# Substitutions in a minibinder against a proline dehydrogenase family protein

The target is a proline dehydrogenase family protein from Burkholderiaceae.

Target sequence: MEDINCTQKALDAFAKLEADGYSVGIALQAYLTRTYDDIVPLQARKSRMRICKGIYAEASEHLVDGASRDRAAINAHFVRHVSSTIQAGSFVGIATHDAQLIDALTKWLQRERIDRSRFEFQMLLGVCEPMRNALLAQGFNVGVYVPYGHDWYGYSTRRIKENPRIAGYIIAAMLHRNRAR

Starting binder: MVRNRFILEGSDDGIRIHLRADVSDEEKREEILEALEEFLESLGIDVAEDLREAVRELEDGREIRIFFPPPEARFDVEKARRLLERLRRILR

All structures and outcomes here are computed predictions, plausible but untested by experiment.

## 1. Leucine 84 to phenylalanine

Changing leucine 84 to phenylalanine is a predicted gain for binding. In the binder's third helix, leucine rests against target Leu17 and Tyr22. The ring gives up Leu17, keeps Tyr22 and reaches Ser23 and Val24, so its broader face probably covers this patch better. This mutant becomes the baseline.

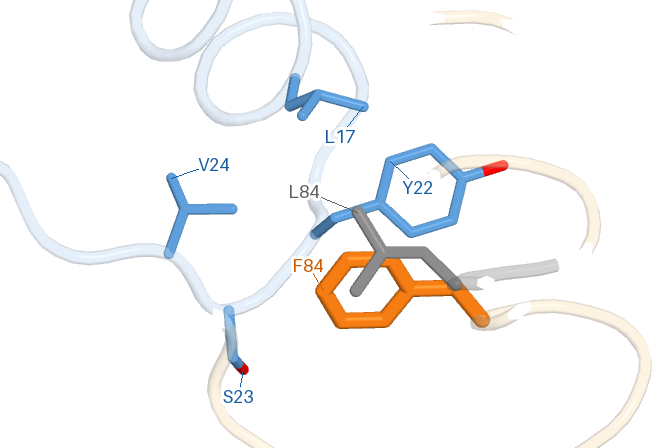
Leucine 84 (gray) to phenylalanine (orange), with target Leu17, Tyr22, Ser23 and Val24 in blue. These views use one predicted model apiece and draw its polar contacts as dashes; the text follows the consensus of the predictions, so the two can differ.

## 2. Glutamate 53 to tryptophan

With glutamate 53 changed to tryptophan, the mutant is predicted to perform far worse than the baseline. This second-helix glutamate only grazes target Ala180. Tryptophan reaches target Leu125 and His176, but the binder shifts and its Glu9 loses a salt bridge to target Arg48. Accommodating the bulky ring may disturb the fit elsewhere.

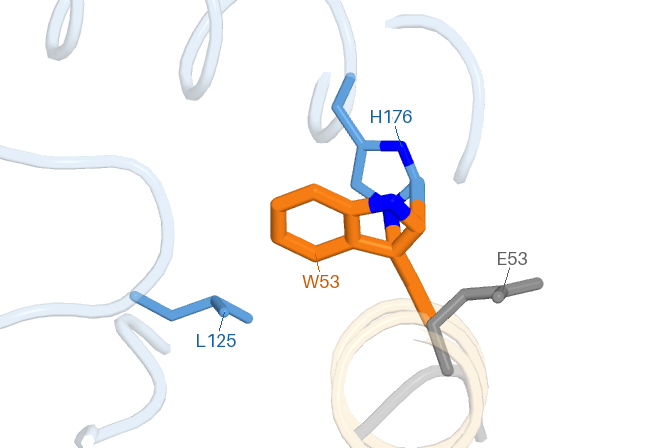
Glutamate 53 to tryptophan beside target Leu125 and His176, with the old binder overlaid on the new pose.

## 3. Glycine 10 to proline

In the glycine 10 to proline mutant, modelled recognition of the target is poorer. Glycine, in the binder's first strand, forms backbone hydrogen bonds with target Gly25 and Ala27. Proline loses both and moves toward target Thr7, Ala10 and Gln29 as the binder repositions. Lacking an amide hydrogen, it probably cannot sustain the original strand pairing.

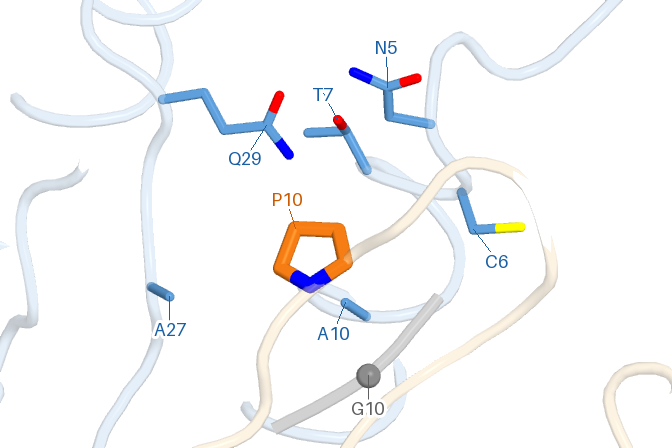
Glycine 10 to proline near target Thr7, Ala10, Ala27 and Gln29, with the old binder overlaid on the new pose.

## 4. Arginine 16 to proline and arginine 65 to glutamine

Changing arginine 16 to proline and arginine 65 to glutamine should make binding far weaker. The mutant has no reliably predicted placement. In the baseline, second-strand Arg16 lies against target Arg50 and Tyr145, while third-strand Arg65 forms a salt bridge with target Glu120 and runs along Gly143 to Tyr145. Proline could disrupt its strand and glutamine lacks the charge, but their effects cannot be separated.

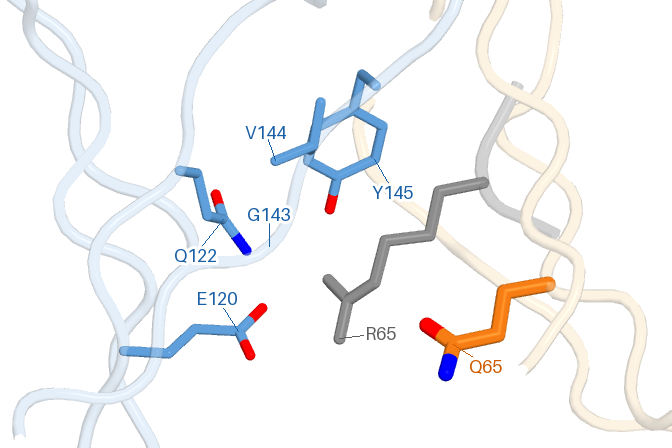
Arginine 65 to glutamine near target Glu120 and Tyr145, with the mutant overlaid on the earlier pose.

## 5. Glycine 10 to methionine and arginine 88 to lysine

For glycine 10 to methionine with arginine 88 to lysine, predicted binding is essentially flat. Methionine preserves the backbone bonds and adds packing against target Ala13, Phe14, Leu17 and Val24. In the third helix, lysine loses arginine's contact with target Tyr22. A gain and a loss may be cancelling, and neither substitution is kept.

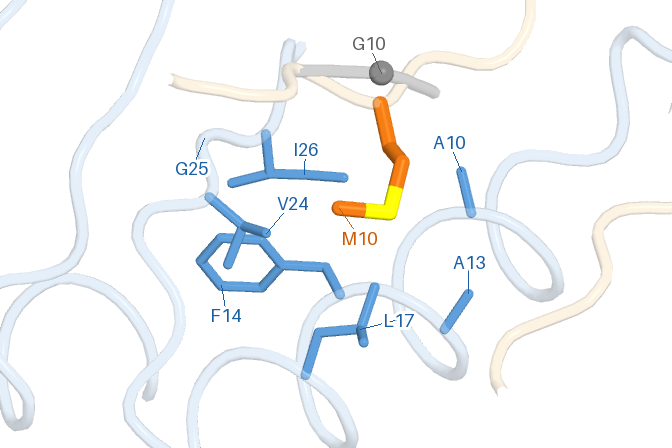
Glycine 10 to methionine among target Ala13, Phe14, Leu17 and Val24.

## 6. Leucine 51 to alanine and phenylalanine 75 to histidine

Leucine 51 to alanine with phenylalanine 75 to histidine is a large predicted loss for binding. In the second helix, alanine sits against target Tyr148, which leucine only brushes. The loop residue Phe75 covers target Ala13, Phe14 and Leu17, whereas histidine moves to Lys9 and Ala10. A more polar ring may suit that hydrophobic patch poorly, though either substitution could be responsible.

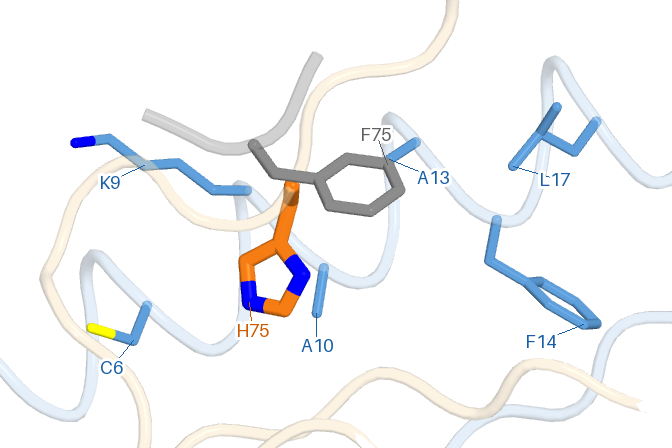
Phenylalanine 75 to histidine, with target Lys9, Ala10, Ala13, Phe14 and Leu17.

## 7. Isoleucine 7 to aspartate and isoleucine 45 to proline

The mutant combining isoleucine 7 to aspartate and isoleucine 45 to proline is expected to do worse than the baseline. First-strand Ile7 leans on target Ser23, Val24 and Arg48. Aspartate trades this packing for a hydrogen bond to Ser23 and a salt bridge to Arg48, while binder Glu9 loses its own bridge to that arginine. Position 45 makes no lasting target contact either way, but proline could reshape its loop, so the cause is uncertain.

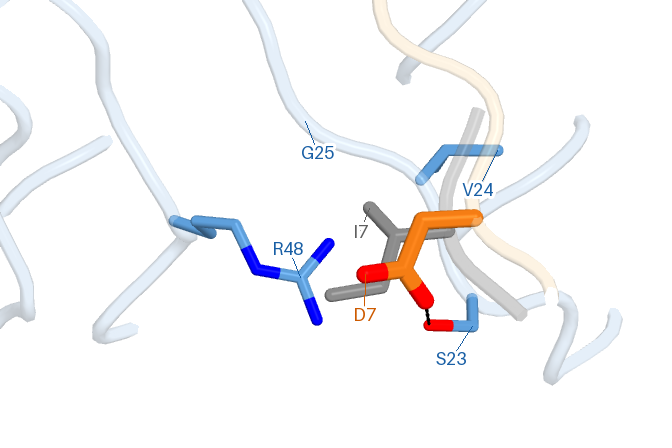
Isoleucine 7 to aspartate beside target Ser23, Val24 and Arg48.

## 8. Aspartate 46 to glutamate and arginine 65 to phenylalanine

With aspartate 46 to glutamate and arginine 65 to phenylalanine, predicted recognition is much poorer. Glutamate loses the loop's contact with target His150. Phenylalanine touches only target Val146, giving up the Glu120 salt bridge and the backbone bond to Val146, and the binder shifts. Losing the charge is a plausible cause, although the loop substitution may contribute.

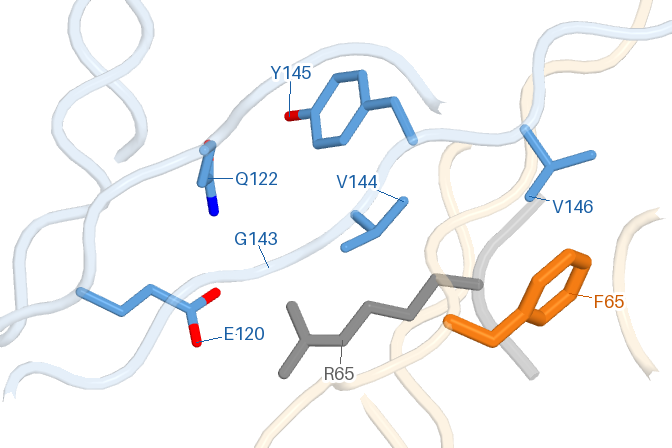
Arginine 65 to phenylalanine near target Glu120, Tyr145 and Val146.

## 9. Phenylalanine 6 to leucine

Changing phenylalanine 6 to leucine should weaken binding. Both side chains, in the first strand, make only glancing contact with target Ser23. Binder Leu8 loses its packing against target Phe14, but the contacts do not clearly explain the result.

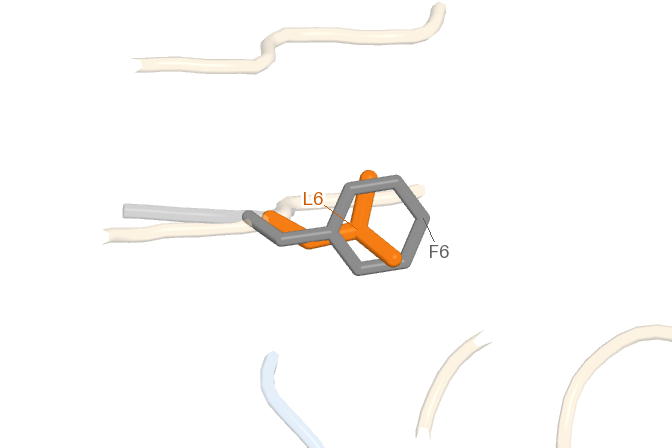
Phenylalanine 6 to leucine, with no target residue near enough to draw.

## 10. Glutamate 49 to aspartate and arginine 65 to tyrosine

For glutamate 49 to aspartate with arginine 65 to tyrosine, computed binding is sharply down. The shorter aspartate loses a salt bridge from its loop to target Arg181. Tyrosine loses the bridge to target Glu120 and merely skims Val144 and Val146 as the binder moves. Three different replacements of Arg65 now accompany large losses, suggesting that it is an anchor, though each comes with a second substitution.

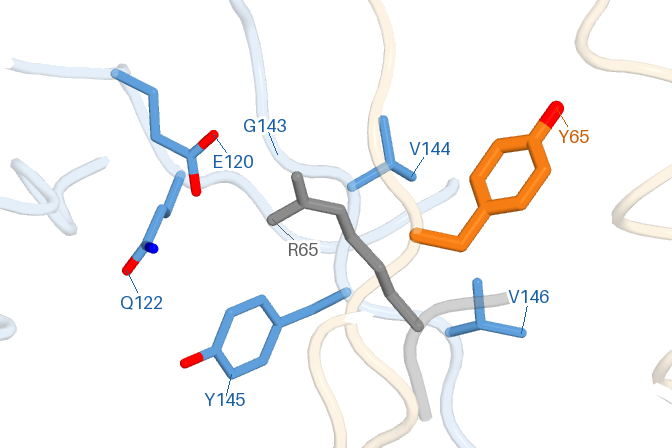
Arginine 65 to tyrosine near target Glu120, Val144 and Val146.

## 11. Leucine 8 to tyrosine

Leucine 8 to tyrosine is a predicted loss for binding. The first strand keeps its backbone bonds to target Ser23 and Gly25, but the side chain leaves target Phe14 for Leu17 and Val24. The larger, more polar ring may fit this hydrophobic space less comfortably.

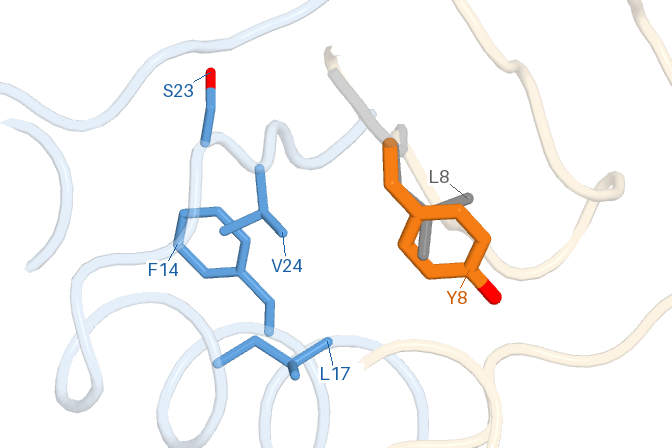
Leucine 8 to tyrosine with target Phe14, Leu17, Ser23 and Val24.

## 12. Aspartate 46 to arginine

The aspartate 46 to arginine mutant performs worse than the baseline in the prediction. Aspartate sits against target His150, while arginine makes only marginal contact with Gly149 and His150. Glutamate also loses this packing in mutant 8, so a short side chain may matter here, whatever the role of charge.

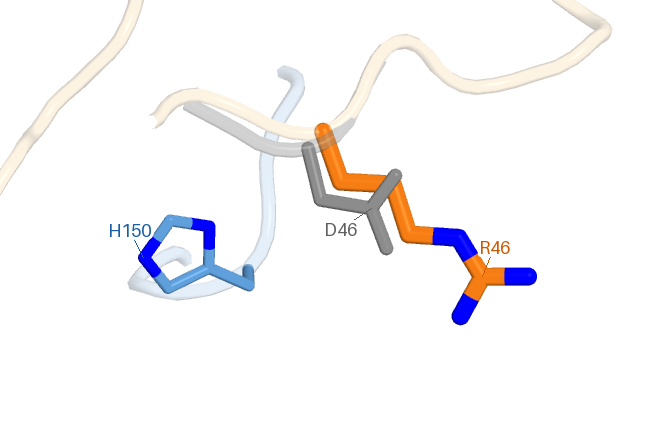
Aspartate 46 to arginine beside target His150.

## 13. Valine 77 to asparagine

In the valine 77 to asparagine mutant, predicted recognition is far poorer. No dependable binding arrangement emerges. Valine, in the third helix, nestles against target Ala13, Lys16 and Leu17. Burying a polar amide against this largely nonpolar surface would probably be costly.

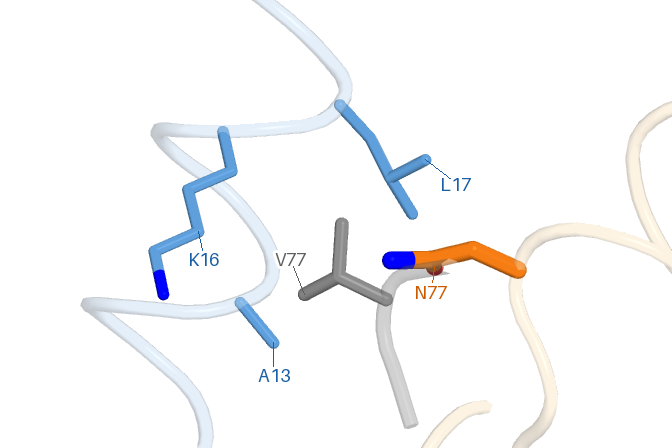
Valine 77 to asparagine with target Ala13, Lys16 and Leu17.

## 14. Serine 11 to lysine

Changing serine 11 to lysine should make binding much weaker. The mutant cannot be placed on the target with confidence. Serine, in the first strand, sits against target Ala27 and hydrogen-bonds to its backbone. That close fit may leave no room for a long, charged side chain.

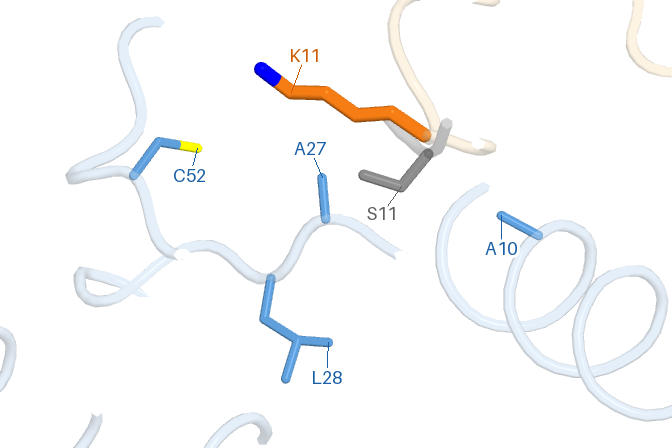
Serine 11 to lysine near target Ala10, Ala27, Leu28 and Cys52.

## 15. Leucine 51 to methionine

For leucine 51 to methionine, predicted binding is steeply down. Methionine makes fuller contact with target Tyr148, yet binder Asp12 and Arg65 lose hydrogen bonds to target Gln29 and Tyr145, respectively. The local contact does not explain the loss. Since alanine here also accompanies a large drop, leucine may support the binder's own fold.

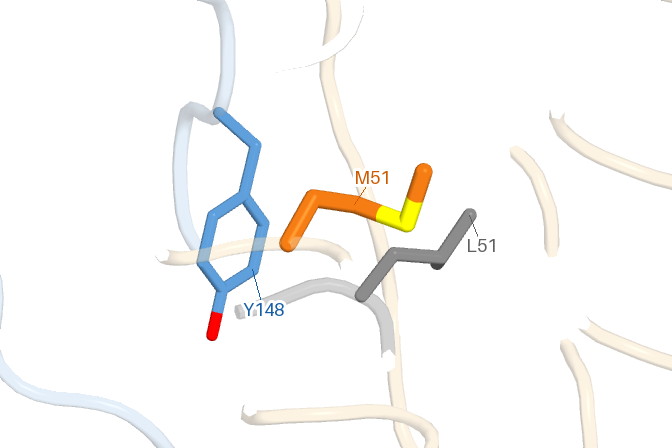
Leucine 51 to methionine beside target Tyr148.

## 16. Glycine 10 to leucine

Glycine 10 to leucine is a predicted gain for binding. Leucine retains the backbone bonds to target Gly25 and Ala27 and adds packing against Ala13 and Phe14. It appears to fill hydrophobic space while preserving the pairing that proline breaks. Methionine does likewise, but its neutral result includes a second substitution. Leu10 joins Phe84 in the baseline.

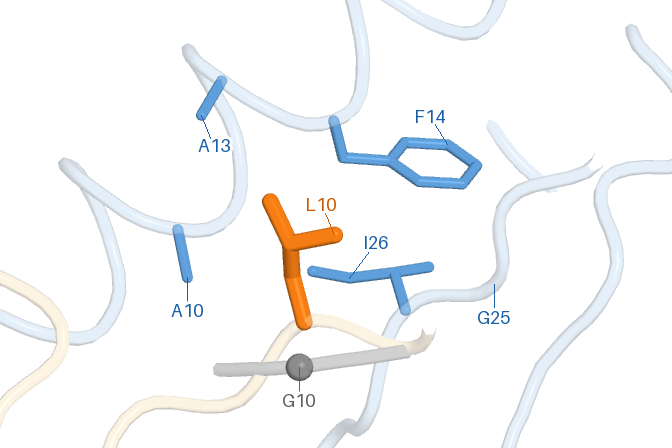
Glycine 10 to leucine with target Ala13, Phe14 and Gly25.

## 17. Glutamate 57 to alanine and isoleucine 66 to leucine

With glutamate 57 to alanine and isoleucine 66 to leucine, the mutant is predicted to outperform the baseline. Position 57, in the second helix, has no persistent target contact, and third-strand position 66 meets target Tyr148 before and after. Nearby, binder Ala54 gains contact with Tyr148, and binder Phe67 gains packing and a backbone hydrogen bond with target Trp152. This region may settle more closely, though neither substitution can be credited alone. Both are kept.

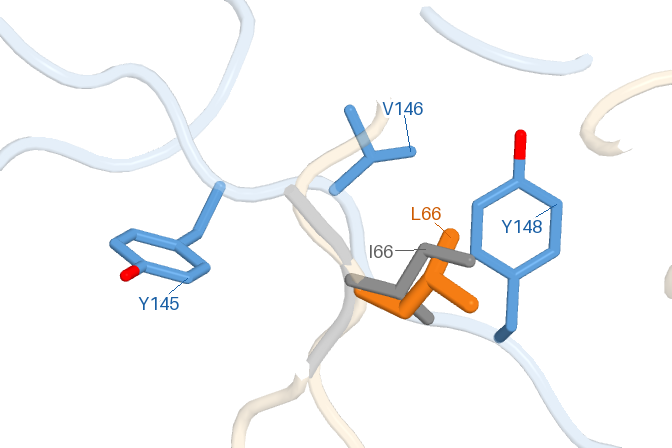
Isoleucine 66 to leucine near target Tyr145, Val146 and Tyr148.

## The final design

The best design carries Leu10, Ala57, Leu66 and Phe84. Its interface is modelled with confidence, and it is predicted to bind far better than the starting binder.

Final sequence: MVRNRFILELSDDGIRIHLRADVSDEEKREEILEALEEFLESLGIDVAEDLREAVRALEDGREIRLFFPPPEARFDVEKARRLFERLRRILR

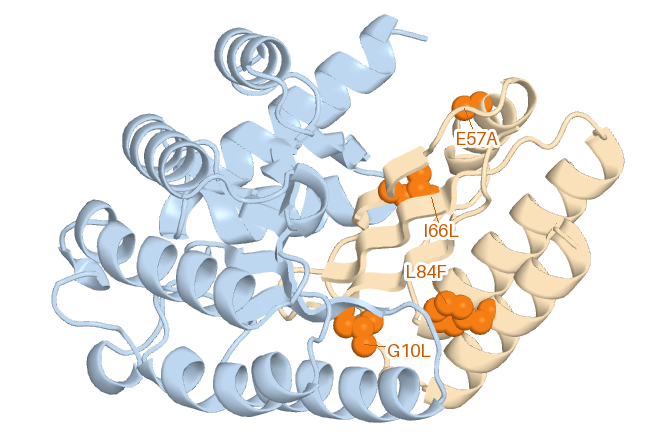
The final complex, with the target pale blue, the binder pale orange and the substituted side chains as orange spheres.

## What this target wants from a binder

The predictions favor backbone pairing along two stretches of the target: binder residues 8 and 10 with Ser23, Gly25 and Ala27, and binder residues 65 and 67 with Val146 and Tyr148. The first strand does best with leucine at 8 and 10 and a small serine at 11. Arginine at 65 supplies a likely anchor to target Glu120.

Nonpolar side chains are favored over target Ala13, Phe14, Leu17 and Tyr22, notably binder Leu10, Val77 and Phe84, and probably Phe75. Around target Tyr148, His150 and Trp152, the preferred arrangement includes binder Asp46, Leu51, Leu66 and Phe67.

The predictions disfavor proline in the pairing strand, a polar residue at 77, long or bulky replacements at 8, 11, 46 and 53, and probably removal of the charge at 65. Positions 6 and 51 are best left alone despite their modest contacts. Added contact alone is no guide: tryptophan 53 and methionine 51 both touch the target more, yet both are predicted to bind far worse.